# A helical minibinder against a transposase

The target is a transposase, or possibly one domain of it, with the sequence: MASTEPAGSDPAPRPKRRPFTSEYKMRIVAEYDAAPRNEKGAVLRRERLYHSHVKEWRSARDAGALENLVDRRTSPARAKKSAAEVENEKLRQQVERLQKDLARNKAALEVMGKASALLEMISESAD

The starting binder is: SSDKKKKLIKKLKELEKQEKEAKKILEKLKNNDNPKAKILKKLIKKILKYIKKSIKEAKELLKN

Here is the predicted structure of the unmutated complex.
């Protein structure tokens, strides 16, 4: 009973669109956008794509933060810029966090300093 | 960027100033035998630990 039940025959499938990897999509969008205006059509003809494919893929790229992680592997220049933007935002957030920490520390140290001074001046019994 | 690094360095210097201030308060409390001074010592030690942690984090960010 070694036969696979592969129903085997695989009639022509009926997809309206060819399947494309995310890496391919991002490469084509980058190439299309970088091409001079009069050469953009050649990109579409060479790849046998419609402008709507590029529009759809560009929109997906722009919409998703998760796509930025994928794009790092498919578009080195874009990945570098994106990594630089993430680093700058992280640095800004850390400076802001440190500023809040400084304010809390200042308030706490003022209270602690005054309490310490008061204890030196006043015995355990509050008069 | 260089501007953000400058801000981070300024914050680090302010944290180091707070560390010195916390240590001064702790030193004053060392000479006080009041039971409530013992409570304040514990609190200032926690504040100092928090400040030191922030200093360490800021220095790590400056390394890259």
């Amino acid at each position: 009973m070694a036969s696979t039940e592969p129903a085997g025959s695989d009639p022509a499938p009926r997809p309206k669109r060819r399947p494309f990897t995310s890496e391919y999509k991002m490469r084509i969008v980058a190439e299309y956008d970088a091409a001079p205006r009069n050469e953009k059509g050649a990109v579409l003809r060479r790849e046998r794509l419609y402008h709507s494919h590029v529009k759809e893929w560009r929109s997906a790229r722009d919409a998703g933060a998760l796509e930025n992680l994928v794009d790092r592997r498919t578009s080195p220049a874009r990945a570098k810029k994106s990594a630089a933007e993430v680093e700058n935002e992280k640095l800004r957030q850390q400076v802001e966090r440190l500023q809040k920490d400084l304010a809390r520390n200042k308030a706490a140290l003022e209270v602690m300093g005054k309490a310490s001074a008061l204890l030196e001046m006043i015995s355990e019994s509050a008069d | 960027s260089s501007d953000k690094k400058k801000k981070l360095i300024k914050k680090l210097k302010e944290l180091e100033k707070q560390e010195k201030e916390a240590k001064k308060i702790l030193e004053k409390l060392k000479n006080n035998d009041n039971p409530k001074a013992k409570i304040l010592k514990k609190l200032i030690k926690k504040i100092l630990k928090y400040i030191k942690k922030s200093i360490k984090e800021a220095k790590e960010l400056l390394k890259n």

All structures and effects on binding described here come from computational prediction, and none has been measured in a laboratory.

## Lys11→Ile and Ile44→Val

Owing to Lys11→Ile and Ile44→Val, the modelled complex strengthens, and this variant becomes the incumbent, the design on which further substitutions are made. In the binder's first helix, Ile11 gives up lysine's contact with target Val95 but keeps Leu98, Gln99 and Leu102. In the second helix, Val44 meets target Met112 as isoleucine did. A branched hydrocarbon plausibly suits the leucine-rich patch better than a charged chain, although neither substitution is tested alone.

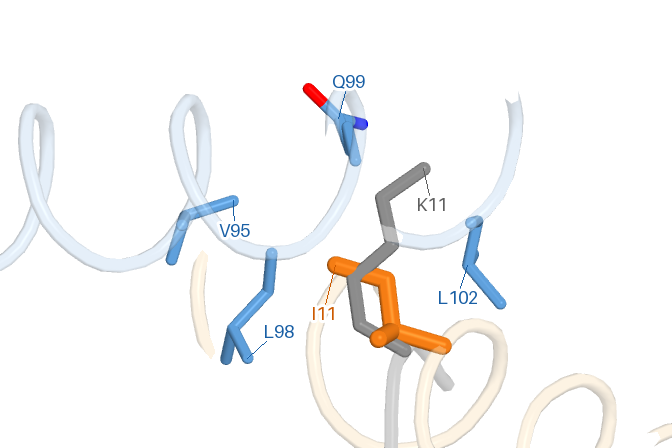
Lys11→Ile beside target Val95, Leu98, Gln99 and Leu102, with the old side chain gray, the new one orange and the target's residues blue. In every panel, a dashed line is a polar contact in that particular model; the discussion ignores those that don't recur across predictions.

## Leu29→Arg and Ile51→Leu

Set against the incumbent, the Leu29→Arg, Ile51→Leu variant is predicted to bind less well. Late in the first helix, Arg29 trades leucine's packing on target Ser116 for a salt bridge to Glu120. Leu51 still touches target Asn105, but binder Gln18 loses its hydrogen bond to that residue. An exposed salt bridge, which competes with water, may not repay such losses.

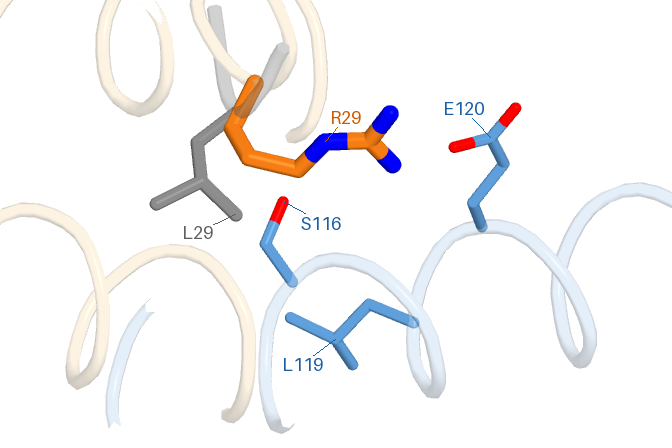
Leu29→Arg near target Ser116, Leu119 and Glu120, with the old binder laid onto the new pose.

## Glu14→Arg, Ala22→Thr and Ala37→Ile

With Glu14→Arg, Ala22→Thr and Ala37→Ile, predicted binding drops sharply. Arg14 keeps glutamate's contact with target Leu102, while Thr22 and Ile37 press on target Leu109 and Leu119, which the alanines only grazed. Binder Ile25 leaves target Gly113. The added bulk may disturb how the helices sit together, but the contacts do not explain so large a fall.

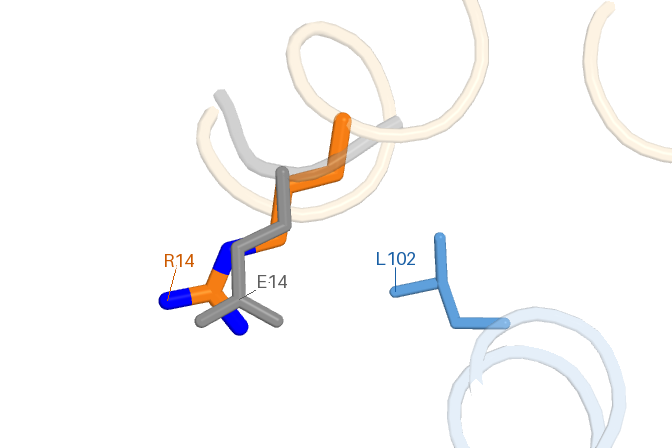
Glu14→Arg beside target Leu102.

## Ile11→Arg and Leu40→Phe

In this model, Ile11→Arg and Leu40→Phe appear to leave the binder worse at binding. Arg11 returns a charge to the nonpolar patch and loses target Leu98. In the second helix, Phe40 retains target Met112 and Ala115 but exchanges Ser116 for Leu119. The result fits a preference for hydrocarbon at position 11, though the rigid ring could also contribute.

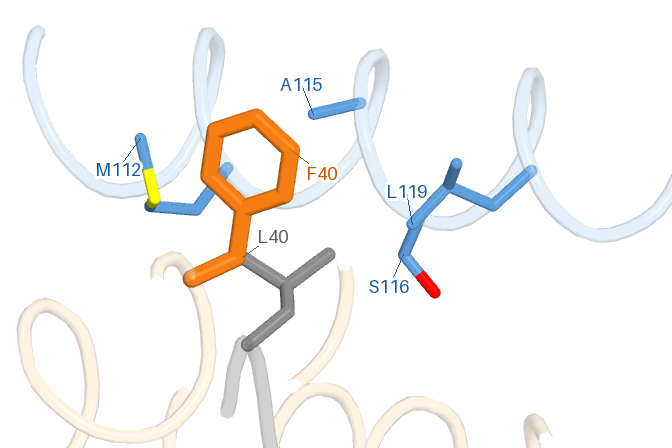
Leu40→Phe among target Met112, Ala115, Ser116 and Leu119.

## Glu14→Lys and Lys28→Ala

The binder next receives Glu14→Lys and Lys28→Ala, and the computed outcome is essentially no change. Lys14 lies against target Leu102 as glutamate did, suggesting that the chain's methylene groups matter more than the sign of its charge. Binder Lys28 only skimmed target Ser116 and Glu120, so shortening it removes little.

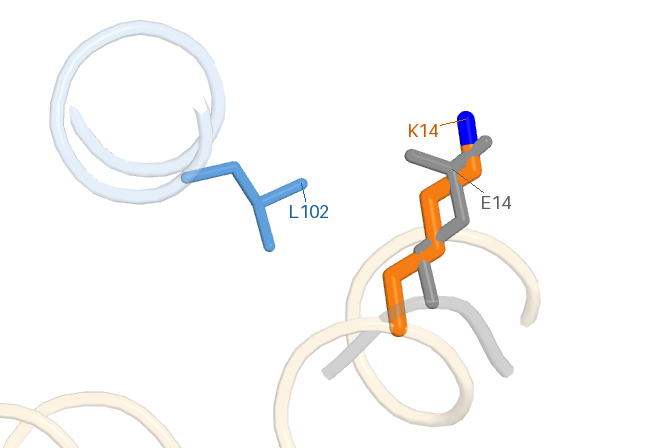
Glu14→Lys beside target Leu102.

## Lys4→Met, Ala37→Tyr and Tyr50→Lys

With Lys4→Met, Ala37→Tyr and Tyr50→Lys present, the binder's predicted grip holds. Near the binder's N terminus, Met4 forfeits a hydrogen bond to target Asn88, keeps Leu91 and Arg92, and adds Val95. Tyr37 rests on target Leu119 and hydrogen-bonds to the Glu120 backbone, so a large residue can fit there. Neither residue at binder position 50 engages the target steadily. Gains and losses may cancel, and the incumbent stays.

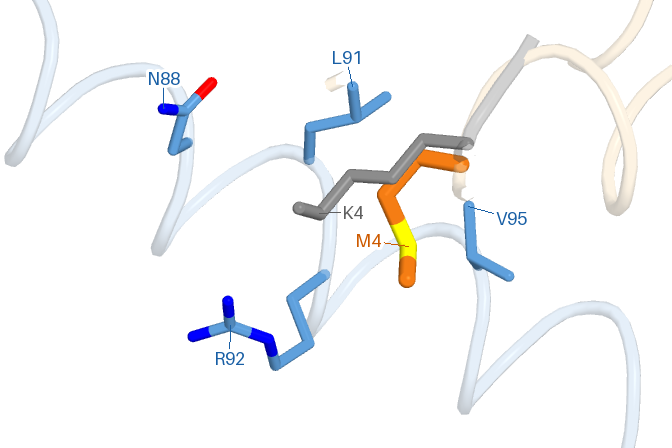
Lys4→Met near target Asn88, Leu91, Arg92 and Val95.

## Lys28→Gln and Leu29→Phe

Owing to Lys28→Gln and Leu29→Phe, the complex is predicted to weaken. Gln28 forms a new hydrogen bond to target Ser116, and Phe29 takes over leucine's contact with the same serine. Binder Leu40, however, loses Ser116, and binder Ile47 shifts from target Met112 to Leu109. Crowding around the small serine may unsettle the neighboring packing.

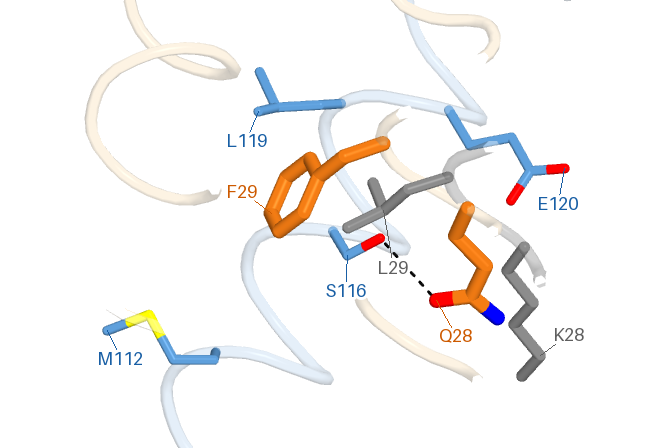
Leu29→Phe and Lys28→Gln near target Met112, Ser116, Leu119 and Glu120.

## Lys4→Arg, Leu40→Met and Tyr50→Leu

The Lys4→Arg, Leu40→Met, Tyr50→Leu variant is indistinguishable from the incumbent in modelled binding. Arg4 touches target Leu91 and Val95, letting go of Asn88 and Arg92. Flexible Met40 preserves leucine's contacts with target Met112, Ala115 and Ser116 and extends to Leu119, while Leu50 only brushes target Arg104. The wider reach brings no evident benefit.

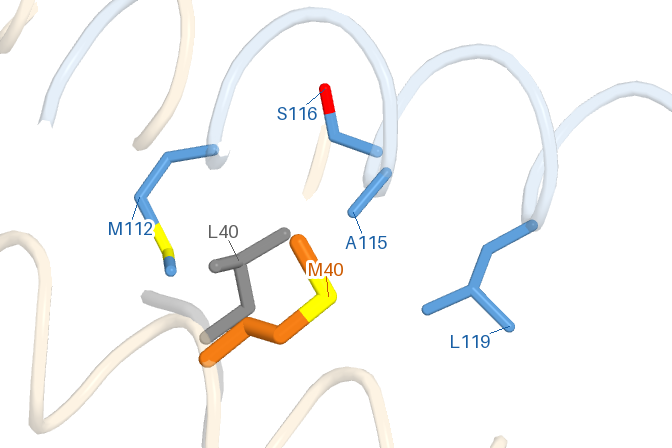
Leu40→Met among target Met112, Ala115, Ser116 and Leu119.

## Leu40→Ser and Ala58→Ser

When Leu40→Ser and Ala58→Ser are tried, binding holds steady, according to the model. Ser40 surrenders most of leucine's packing, and Ser58, late in the second helix, remains as marginal to target Leu98 as alanine was. A new hydrogen bond from binder Asn32 to target Ser123 may compensate, or position 40 may matter less than its contacts suggest.

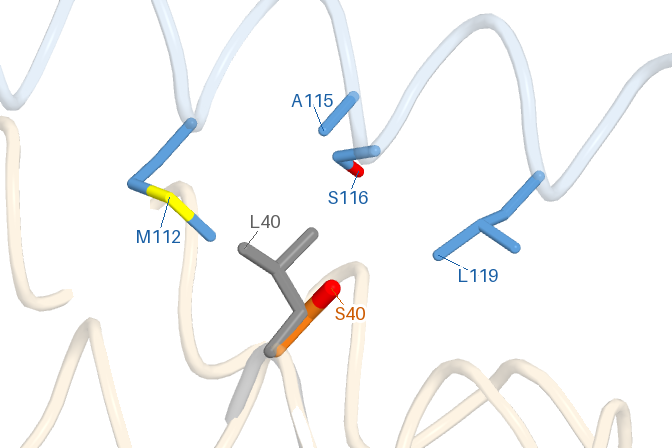
Leu40→Ser near target Met112, Ala115, Ser116 and Leu119.

## Lys28→Ala and Ile47→Asn

In this model, Lys28→Ala and Ile47→Asn leave binding no better or worse. Ala28 again stays at the margin, near target Ser116 and Glu120. Midway along the second helix, Asn47 touches target Met112 just as isoleucine did. That a polar amide can stand in suggests that isoleucine gains little from this hydrophobic surface.

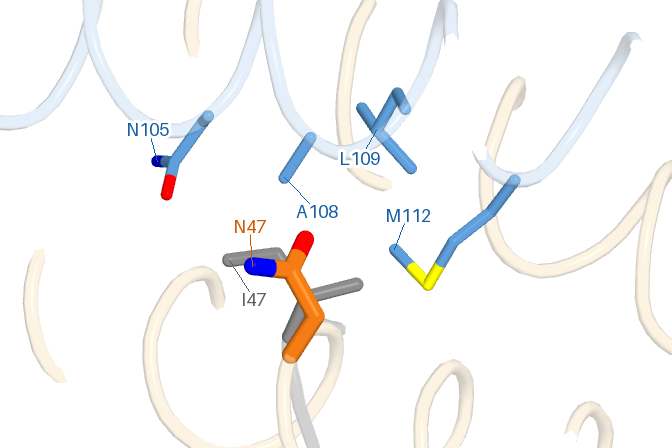
Ile47→Asn near target Asn105, Ala108, Leu109 and Met112.

## Lys7→Leu and Glu57→Leu

The substitutions Lys7→Leu and Glu57→Leu are made, and predicted binding is about the same. Leu7 inherits lysine's contact with target Val95. Leu57 gives up the salt bridge to target Arg97 and settles against Leu98 instead. Nonpolar packing appears able to substitute for this ion pair.

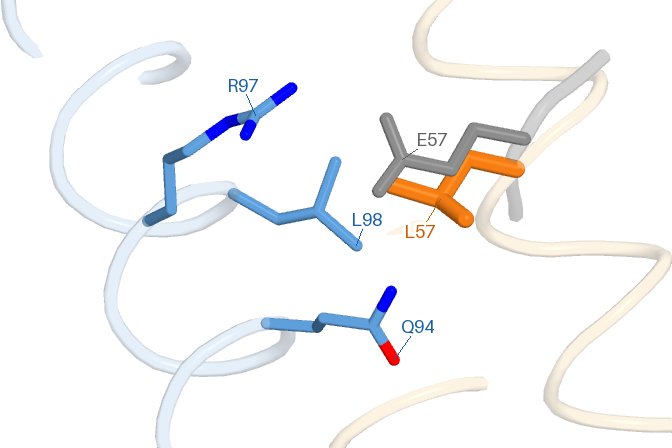
Glu57→Leu near target Gln94, Arg97 and Leu98.

## Gln18→Leu and Glu57→Met

Given Gln18→Leu and Glu57→Met, the binder's hold is expected to stay as it is. At the center of the first helix, Gln18 hydrogen-bonded to target Asn105 and the Leu102 backbone; leucine cannot, and lies against Leu102, Lys106 and Leu109. Met57 swaps the bridge to target Arg97 for contact with Gln94 and Leu98. Burying nonpolar surface seems roughly to offset the lost polar bonds.

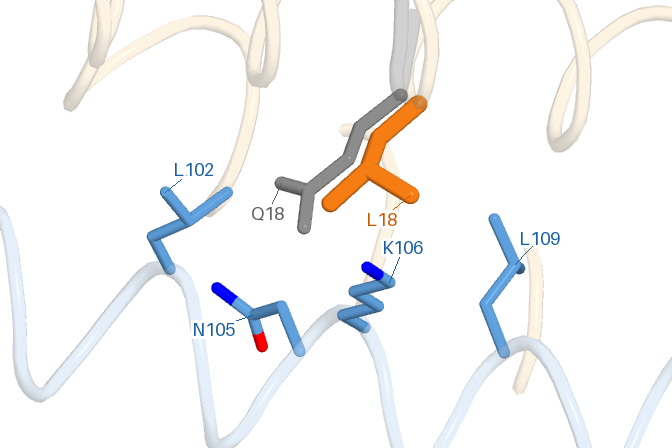
Gln18→Leu among target Leu102, Asn105, Lys106 and Leu109.

## Glu14→Met, Leu29→Ser and Asn32→Phe

With Glu14→Met, Leu29→Ser and Asn32→Phe, the modelled complex remains about as stable as before. Met14 maintains the contact with target Leu102. Ser29 withdraws from target Ser116, but Phe32, in the loop between the binder's helices, now covers Ser116, Leu119 and Glu120, where asparagine made little contact. The ring may supply the packing that Leu29 provided.

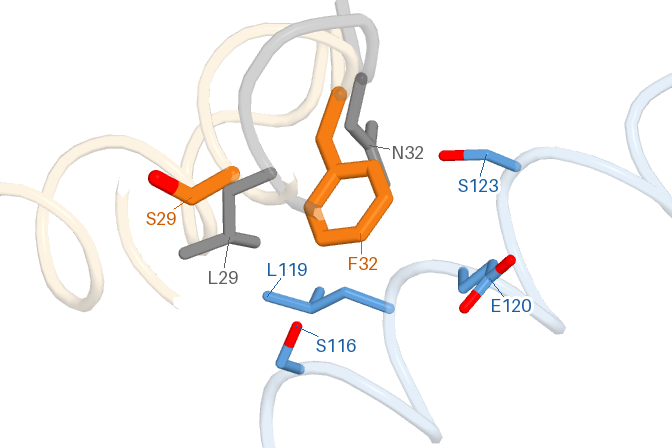
Asn32→Phe and Leu29→Ser near target Ser116, Leu119, Glu120 and Ser123.

## Leu8→Trp, Glu14→Met and Glu57→Arg

Compared with the incumbent, the Leu8→Trp, Glu14→Met, Glu57→Arg variant is inferior in predicted binding. Trp8 spreads from target Val95 onto Gln94 and Leu98, while binder Lys4, Lys7 and Ile11 lose their respective contacts with Arg92, Val95 and Gln99. Arg57 pairs with target Asp101 but places its positive charge beside Arg97. Since Met14, still on target Leu102, was tolerated before, crowding and repulsion are the likelier causes.

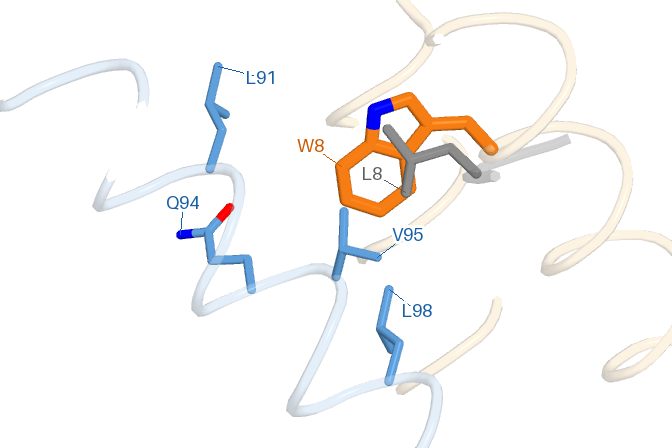
Leu8→Trp near target Leu91, Gln94, Val95 and Leu98.

## Ile25→Lys, Ser54→Thr and Leu61→Arg

On trying Ile25→Lys, Ser54→Thr and Leu61→Arg, computed binding falls steeply. The variant cannot be placed reliably on the target, so its contacts are unknown. In the incumbent, Ile25 sits against target Met112 and Gly113, Ser54 skirts Leu98 and Asp101, and Leu61 meets Gln94. Replacing widely separated hydrophobic residues with charges could undermine both ends of the interface.

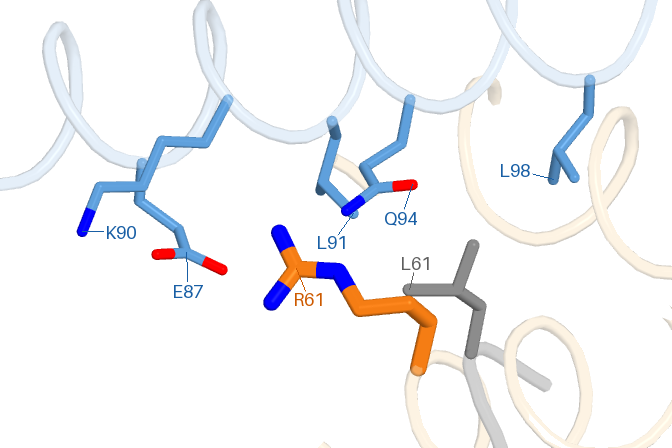
Leu61→Arg near target Glu87, Lys90, Leu91, Gln94 and Leu98.

## Leu8→Trp, Ile51→Asn and Ala58→Trp

In this model, Leu8→Trp, Ile51→Asn and Ala58→Trp appear to make a poorer binder. Trp8 stays on target Val95, Trp58 reaches Leu98 and Gln99, and Asn51 largely relinquishes Asn105. Binder Lys4 loses its hold on target Asn88, Leu91 and Arg92. Both Trp8 variants thus disturb the start of the first helix, suggesting that the indole is too bulky there.

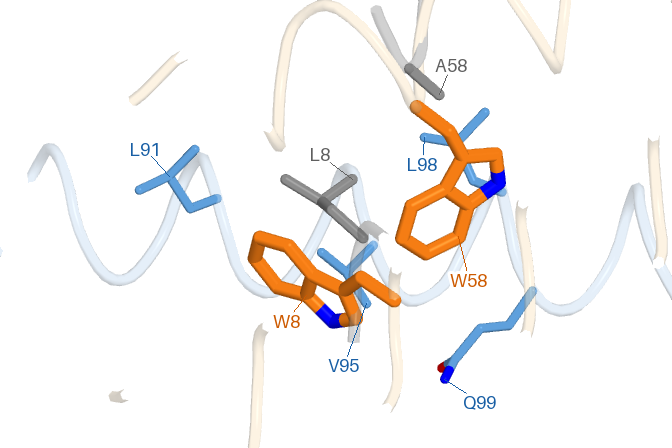
Leu8→Trp and Ala58→Trp near target Leu91, Val95, Leu98 and Gln99.

## Glu14→Asp, Ala22→Lys and Val44→Ala

The binder is given Glu14→Asp, Ala22→Lys and Val44→Ala, and the predicted outcome is a severe decline. No dependable bound structure emerges. Judging from the incumbent, aspartate shortens the chain lying on target Leu102, lysine introduces bulk and charge beside Leu109, and alanine removes packing on Met112. Both variants that enlarge Ala22 fare very poorly, but both also alter position 14, so the cause remains uncertain.

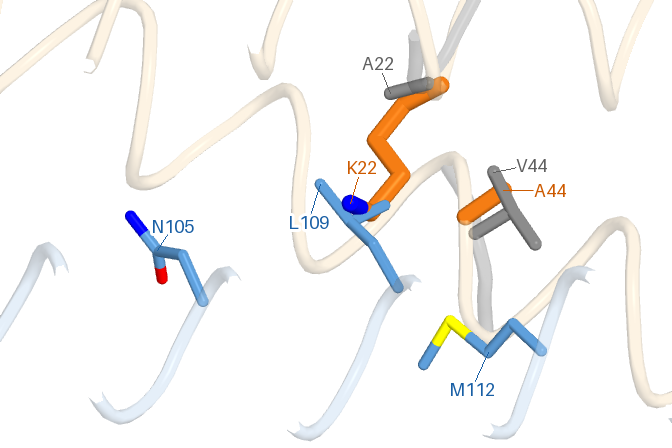
Ala22→Lys and Val44→Ala near target Asn105, Leu109 and Met112, with the variant laid onto the earlier design's pose.

## Lys4→Glu, Ile47→Leu and Ala58→Val

Provided Lys4→Glu, Ile47→Leu and Ala58→Val are present, the binder's hold is predicted to tighten, and this variant replaces the incumbent. Glu4 drops the hydrogen bond to target Asn88, keeps Leu91 and Arg92, and adds Val95. Its charge may complement Arg92, although no salt bridge appears. Leu47 spans target Leu109 as well as Met112, and Val58 turns a glancing contact with Leu98 into real packing. Modest improvements in fit could add up, but their shares cannot be separated.

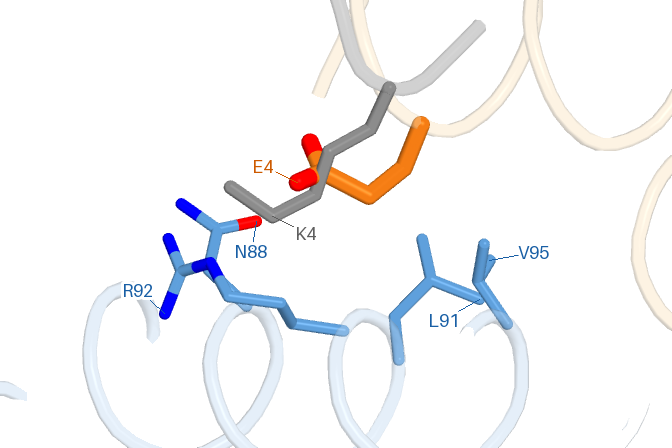
Lys4→Glu near target Asn88, Leu91, Arg92 and Val95.

## The resulting design

The best design overall carries Lys4→Glu, Lys11→Ile, Ile44→Val, Ile47→Leu and Ala58→Val. It is predicted to bind far better than the starting binder, and its interface is modelled with confidence.

Its sequence is: SSDEKKKLIKILKELEKQEKEAKKILEKLKNNDNPKAKILKKLVKKLLKYIKKSIKEVKELLKN

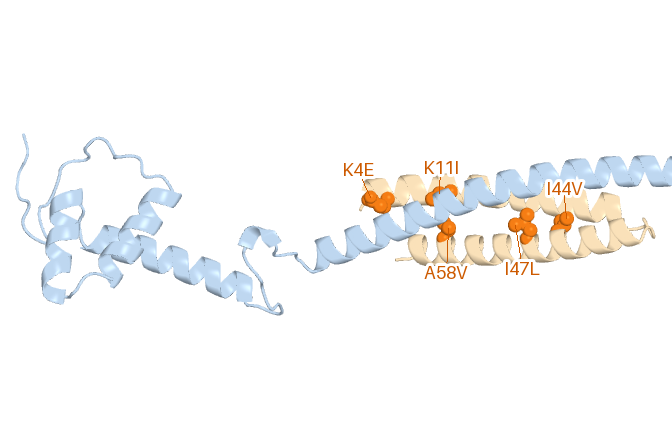
The whole final complex, with the target pale blue, the binder pale orange and the side chains that differ from the start as orange spheres.

## What the target wants from a binder

The target offers a long, largely nonpolar helical face, running from Leu91 through Val95, Leu98, Leu102, Leu109 and Met112 to Leu119. The predictions favor covering it with medium-sized aliphatic side chains from both binder helices. Binder Leu8, Ile11, Leu15 and Val58 cover the stretch from Val95 to Leu102, with Leu61 on Leu91 and Gln94. Binder Ile25, Val44 and Leu47 gather around Met112, and Leu29 lies on Ser116. Because substitutions came in groups, these preferences are inferences.

At the edges, the predictions favor glutamate at binder position 4, near target Arg92, and allow more variety elsewhere. Binder position 14 accepts glutamate, lysine or methionine, and position 40 accepts leucine, methionine or serine. The polar bonds of binder Gln18 and Glu57 can be traded for nonpolar packing at no evident cost.

The predictions argue for keeping Ala22 small, retaining Ile51 and not trimming Val44 to alanine. They caution against tryptophan at binder position 8, arginine or phenylalanine at 29, positive charge at 11, 25 or 61, and arginine at 57, facing target Arg97. Throughout, they favor side chains that fit without displacing their neighbors over those that merely add a contact.